The target is a PqqD family protein, or one domain of it, with this sequence: MENKKYLLNTEKVLFTPLEEEGVLYAIEENKYISLNTTYTSIIQYVTDGLDFNTIVAKLMEEYEVDQEVCKVQLNSVISDLIAKDYINEATV

The starting minibinder has this sequence: NLNVEANEEEFASEVPLDGGFDEVPDSLRGRLGNLLNALVDIPGRPEAQQLRFLALFERFVEAYRSRIPEEVAERVLEEIREAREEVLAQ

Structure prediction before any mutation:
Amino acid sequence: MENKKYLLNTEKVLFTPLEEEGVLYAIEENKYISLNTTYTSIIQYVTDGLDFNTIVAKLMEEYEVDQEVCKVQLNSVISDLIAKDYINEATV
Amino acid sequence: NLNVEANEEEFASEVPLDGGFDEVPDSLRGRLGNLLNALVDIPGRPEAQQLRFLALFERFVEAYRSRIPEEVAERVLEEIREAREEVLAQ
């Protein structure tokens, strides 16, 4: 996970931020996922091409969170997105 | 501690695909059908949520515009535009 970059899988999911919140639309499942501000930031950073460690740094600037906790929570979100095939790991 | 929240919901409406989609590649036909079904389900949601979905669906059509017949893309974009006008008139 560390130093990995990710790509949004637009064949399966669409993402749109609206101000501080966002929505993921799962095209084949015909469902949507409403995201709070924190989740939306994570998705935005992932789709912007930031690597794992850079995203951690960004989140720590925005929130009062310990680095180890942030890494665990970010890894959980990213792993879930990969498992759903909503994002893919990019080659380094 | 990060406050990470996501809420999943399914679109409730089901509208069968009509004719006119025969020229759409099979891989996209189901996705367009799902989008059209979602458009039927948008009325009645909070206004901000309706606008987010309409923007999302417009981006979907634009992203796939080169892979579907132009008349299909234009028809779907017109449906989205009309839905947006109805939301803004509320």

All structures and changes in binding described here are computed predictions, not measurements.

Mutant 1 puts serine in place of the binder's Glu8 (strand 1) and asparagine in place of its Phe53 (helix 3). The starting design, the first incumbent, has no reliable placement on the target, so their contacts are unknown. The edits are predicted to make binding weaker. The mutant cannot be placed either, leaving the loss unexplained.

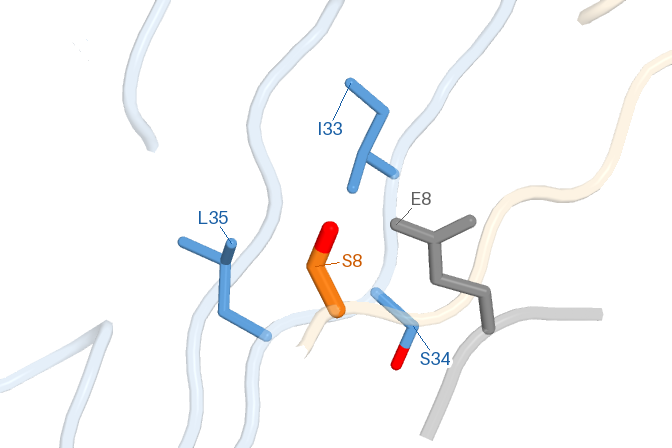
Serine (orange) in place of Glu8 (gray) near target Ile33, Ser34 and Leu35 (blue), with the old binder overlaid on the new pose. These views use one predicted model apiece and draw its polar contacts as dashes; a bond that most other predictions lack is treated as absent in the text.

Mutant 2 has tyrosine in place of both Leu2 (loop) and Asn34 (helix 2), whose contacts are likewise unknown. The binder is now expected to bind the target less readily. No dependable structure shows why.

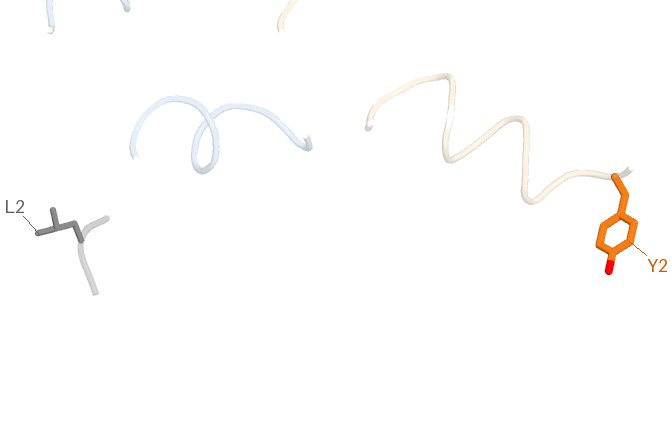
Tyrosine in place of Leu2, overlaid, with no target residue close enough to draw.

Mutant 3 has isoleucine in place of Leu35 and serine in place of Asn37, helix 2 positions without known partners. The modeled complex suggests that the pair tightens binding, and this mutant becomes the incumbent. A defined interface appears, where binder Ser37 hydrogen-bonds to target Asn30 and binder Ile35 grazes target Tyr25. The reshaped side chains may help the helix settle, though neither edit can be credited alone.

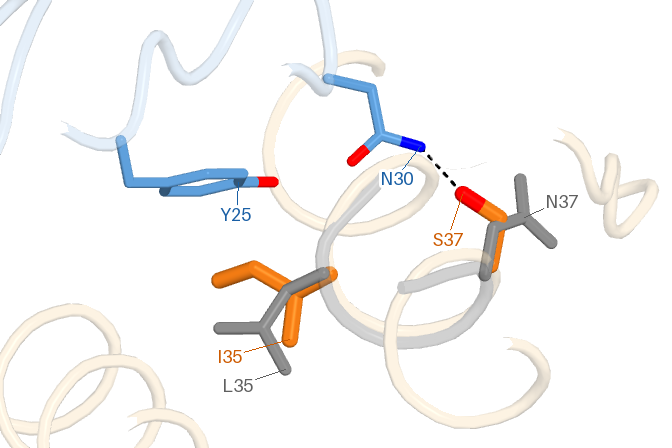
Isoleucine in place of Leu35 and serine in place of Asn37, with target Tyr25 and Asn30.

Mutant 4 has methionine in place of Glu5, a loop residue that pairs backbones with target Asn36, and aspartate in place of Asn34, which hydrogen-bonds to the backbone of target Ile27 and Glu28. Predicted binding is greatly weakened relative to the incumbent. The placement becomes uncertain. Aspartate cannot donate hydrogen bonds as an amide does, and target Glu28 may repel it.

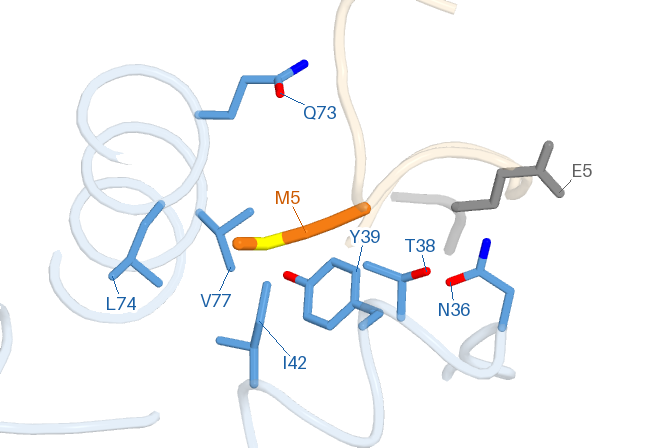
Methionine in place of Glu5, overlaid on the earlier pose near target Asn36, Thr38 and Tyr39.

Mutant 5 alters helix 3, with glycine in place of Phe53, which rests against target Val23 and Tyr32, and methionine in place of Arg67, which forms a salt bridge with target Glu11. This sequence is predicted to bind far more loosely. No credible arrangement remains, plausibly because an aromatic anchor and a charge pair vanish together, and glycine may also destabilize the helix.

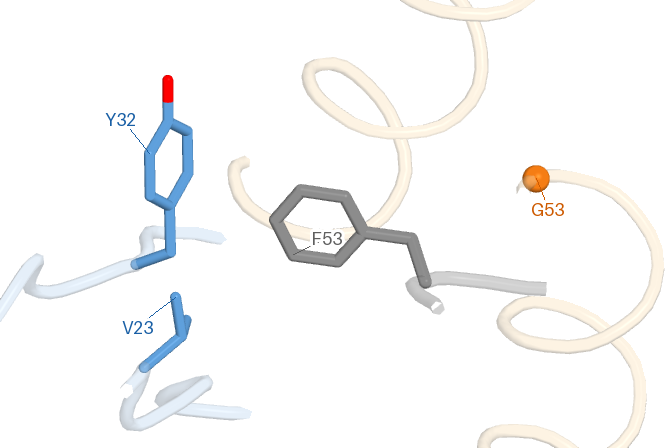
Glycine in place of Phe53, overlaid on the earlier pose near target Val23 and Tyr32.

Mutant 6 again puts tyrosine in place of Leu2 and Asn34. The leucine now lies against target Thr38, Tyr63 and Gln73, while the asparagine meets target Ile27, Glu28 and Asn30. The edits are computed to make binding much weaker. The binder loses its defined position, perhaps because the rings are too bulky for one or both sites.

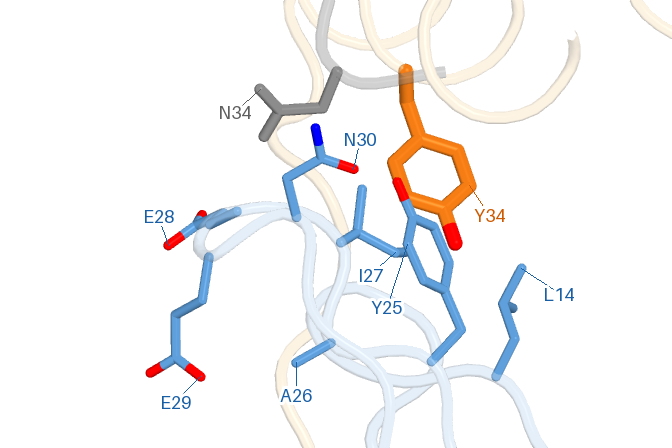
Tyrosine in place of Asn34, overlaid on the earlier pose near target Ile27, Glu28 and Asn30.

Mutant 7 has arginine in place of Phe53, the partner of target Val23 and Tyr32, and tyrosine in place of Arg59, which skims target Phe15 and Thr16 from helix 3. The binder is now expected to bind far less readily. Its contacts cannot be assigned. As with glycine, losing the ring at position 53 is a likely cause.

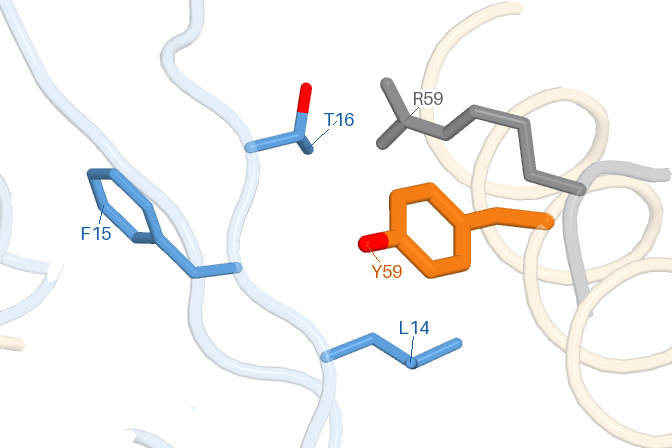
Tyrosine in place of Arg59, overlaid on the earlier pose near target Leu14, Phe15 and Thr16.

Mutant 8 has isoleucine in place of Asn7, which pairs backbones with target Ser34 from strand 1, and tyrosine in place of Phe60, which covers target Leu14 and Ile27 from helix 3. The model suggests that the edits tighten binding, and both are carried forward. The tyrosine stays against target Ile27 and adds a hydrogen bond to the backbone of target Glu11, a plausible source of the gain. The isoleucine makes only light contact, and backbone pairing with target Ser34 and Asn36 lapses.

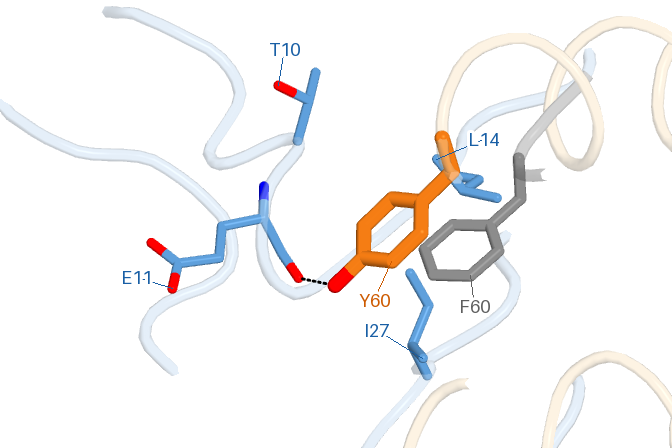
Tyrosine in place of Phe60, with target Thr10, Glu11, Leu14 and Ile27.

Mutant 9 has glutamine in place of Val4, a loop residue touching target Val77, and leucine in place of Arg52, which from helix 3 contacts target Thr16 and hydrogen-bonds to the backbone of target Pro17. Predicted binding is essentially unchanged, and the incumbent stays. The glutamine brushes target Asn36 and Tyr39, and the leucine retains only target Thr16. New contacts elsewhere, with target Cys70 and Leu18, may offset the losses.

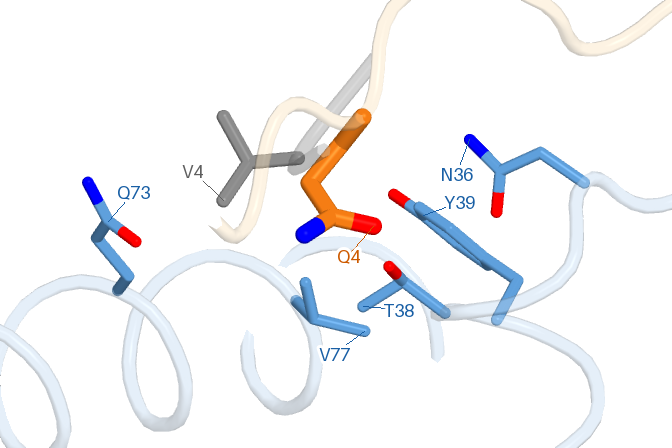
Glutamine in place of Val4, with target Asn36, Tyr39 and Val77.

Mutant 10 has valine in place of Arg45, a loop residue leaning on target Tyr32, and phenylalanine in place of Tyr60, which bonds to the backbone of target Glu11. This sequence is predicted to bind far more loosely. It has no trustworthy placement. The missing hydroxyl may matter, but so may valine's short reach.

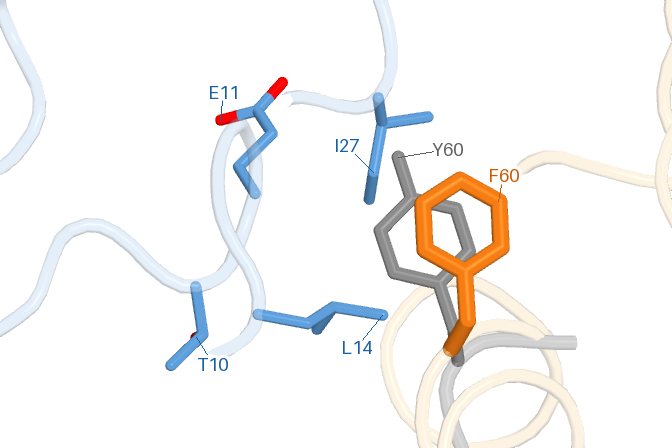
Phenylalanine in place of Tyr60, overlaid on the earlier pose near target Glu11 and Ile27.

Mutant 11 has arginine in place of Leu2, which nestles among target Thr38, Tyr63, Val65 and Gln73, and threonine in place of Glu5, now only brushing target Asn36 and Tyr39. The edits are predicted to make binding weaker. The arginine keeps just target Thr38, and the threonine has no lasting partner. This uncharged patch probably suits a compact hydrophobic side chain better than a long, charged one.

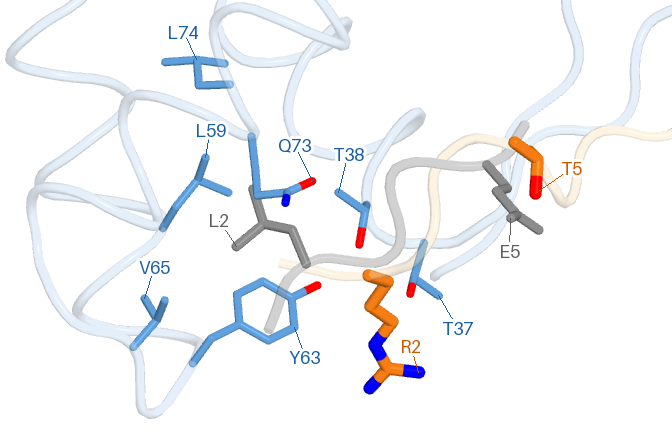
Arginine in place of Leu2 and threonine in place of Glu5, with target Thr38, Tyr63, Val65 and Gln73.

Mutant 12 has tryptophan in place of Phe11, a loop residue grazing target Asn30 and Lys31, and proline in place of Leu56, which meets target Leu14 and Thr16 from helix 3. The binder is now expected to bind less readily. The tryptophan lies against target Lys31, while the proline keeps only target Leu14. Proline may distort the helix, since binder Gln49 and Phe53 also lose contacts.

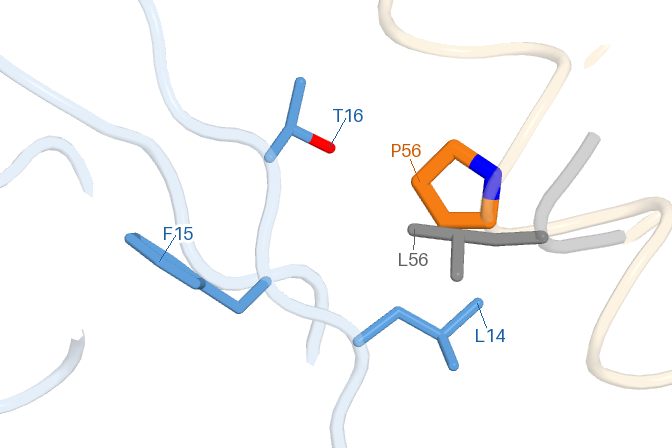
Proline in place of Leu56, with target Leu14, Phe15 and Thr16.

Mutant 13 has isoleucine in place of Glu5, lightly touching target Asn36 and Tyr39, and methionine in place of Phe57, which presses on target Leu14 and Tyr25 from helix 3. Modeling suggests that the pair greatly loosens binding. No reliable interface emerges. Flexible methionine may replace a flat ring poorly, although the isoleucine could also be responsible.

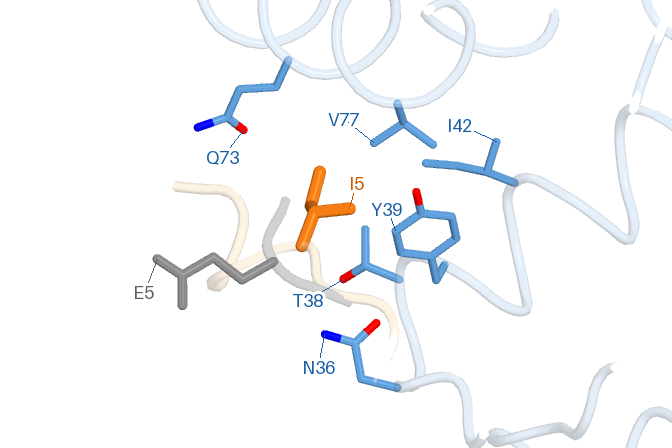
Isoleucine in place of Glu5, with target Asn36, Thr38 and Tyr39.

Mutant 14 has valine in place of Leu39, a helix 2 residue without persistent target contact, and arginine in place of Tyr64, which just reaches target Glu11 from helix 3. Predicted binding is greatly improved, making this the incumbent. The arginine forms a salt bridge with target Glu11 and a hydrogen bond to the backbone of target Thr10, and backbone pairing with target Ser34 and Asn36 returns. Charge complementarity is the likeliest reason, though the valine, still without a target partner, could help indirectly.

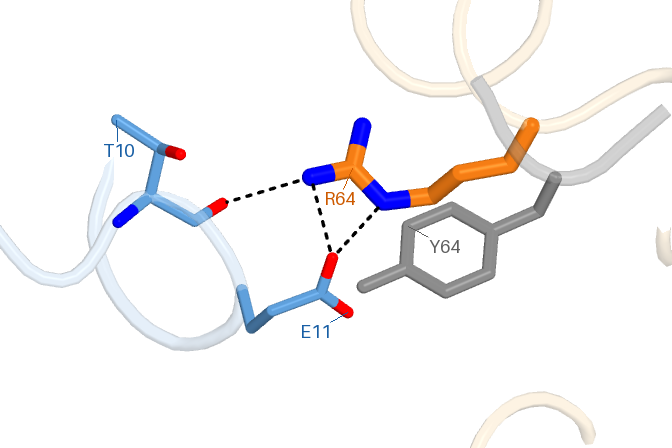
Arginine in place of Tyr64, with target Thr10 and Glu11.

Mutant 15 has isoleucine in place of Val4, now seated against target Thr38, Tyr39 and Val77, and phenylalanine in place of Leu56, which touches target Leu14. This sequence is predicted to bind far more loosely. The isoleucine retains only target Tyr39. The phenylalanine reaches target Leu14 and Thr16, but binder Arg52 loses the latter. The extra bulk may disturb a close fit at either site.

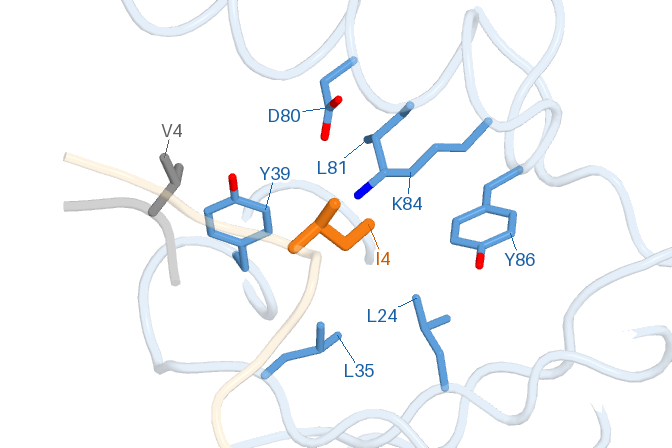
Isoleucine in place of Val4, with the old binder overlaid on the new pose near target Leu35, Tyr39 and Leu81.

Mutant 16 has tyrosine in place of Leu56, beside target Leu14, and asparagine in place of Arg67, a salt-bridge partner of target Glu11. The edits are computed to make binding much weaker. The tyrosine gains contact with target Thr16 and a hydrogen bond to the backbone of target Phe15, but the asparagine holds nothing. Losing the salt bridge, along with backbone pairing to target Asn36, probably outweighs the gains.

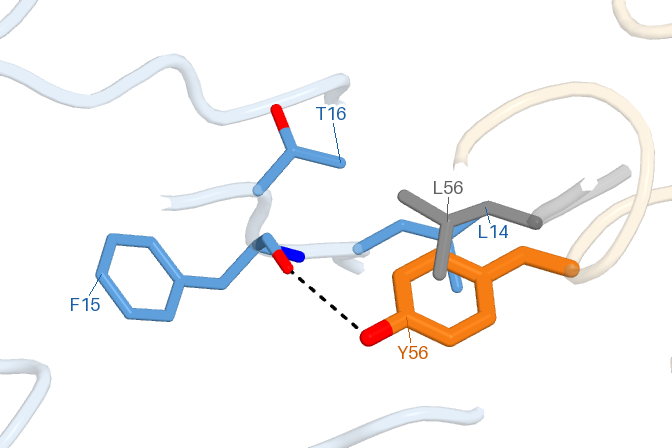
Tyrosine in place of Leu56, with target Leu14, Phe15 and Thr16.

Mutant 17 has asparagine in place of Arg45, which rests on target Tyr32, and glutamate in place of Arg52, which spans target Thr16, Pro17 and Leu18. The binder is now expected to bind far less readily. Its position is unresolved. Because leucine is tolerated at position 52, suspicion falls on the charge reversal there or on losing binder Arg45.

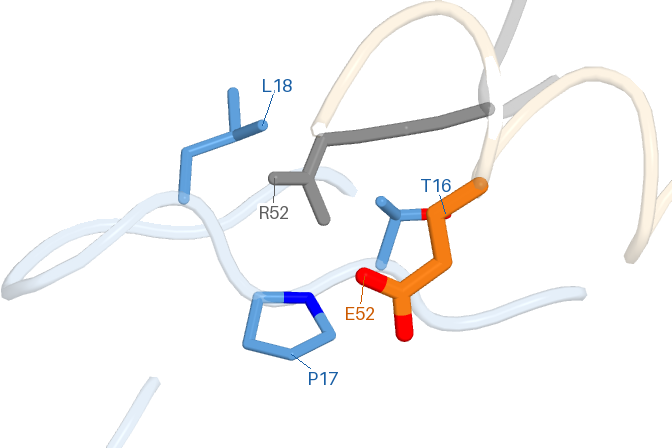
Glutamate in place of Arg52, with target Thr16, Pro17 and Leu18.

Mutant 18 has asparagine in place of Ile7, backbone-paired with target Ser34, and glutamine in place of Arg52, which lies along target Thr16, Pro17 and Leu18. The modeled complex suggests that binding hardly changes, and the incumbent stays. The asparagine preserves the pairing, as expected of a main-chain interaction. The glutamine keeps only target Thr16, again implying that the arginine's other contacts are dispensable.

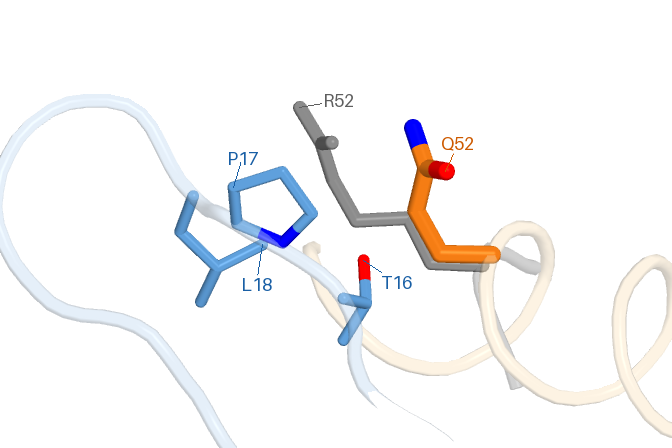
Glutamine in place of Arg52, with target Thr16, Pro17 and Leu18.

The best design overall is mutant 14, which carries the new residues Ile7, Ile35, Ser37, Val39, Tyr60 and Arg64. Its interface is confidently modeled, and it is predicted to bind far better than the starting design. Its sequence is: NLNVEAIEEEFASEVPLDGGFDEVPDSLRGRLGNILSAVVDIPGRPEAQQLRFLALFERYVEARRSRIPEEVAERVLEEIREAREEVLAQ

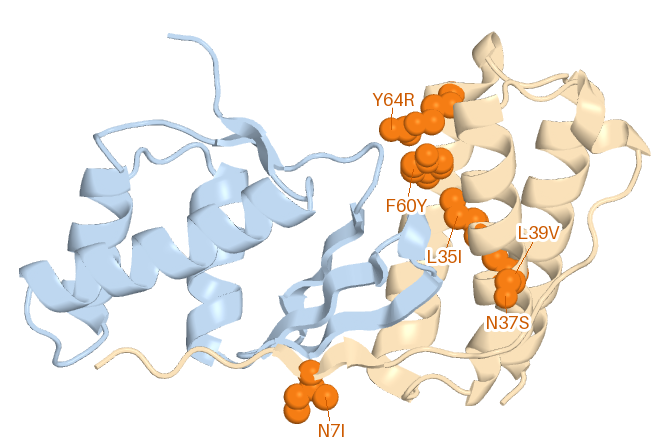
The final complex, with the target pale blue, the binder pale orange and side chains that differ from the start as orange spheres.

The predictions favor a binder that surrounds target Glu11 with positive charge and hydrogen-bond donors: arginine at binder positions 64 and 67, and tyrosine at 60. On the same helix, they favor phenylalanine at 53 and 57 and leucine at 56, covering target Leu14, Val23, Tyr25 and Tyr32. Binder Asn34 offers a neutral amide to the backbone of target Ile27 and Glu28, and binder Arg45 lays a long side chain against target Tyr32. Isoleucine at 35 and serine at 37 are favored as a pair.

Near the binder's N-terminus, the models favor leucine at 2 against target Tyr63 and Val65, followed by a backbone that pairs with target Tyr32, Ser34 and Asn36. Binder position 7 accepts isoleucine or asparagine, and 52 accepts arginine, leucine or glutamine.

The predictions disfavor proline or aromatic rings at 56, loss of the rings at 53 and 57, tyrosine or arginine at 2, aspartate or tyrosine at 34, glutamate at 52, and replacement of binder Glu5, Arg45 or Arg67. Because every mutant combines edits, each single-position preference remains an inference.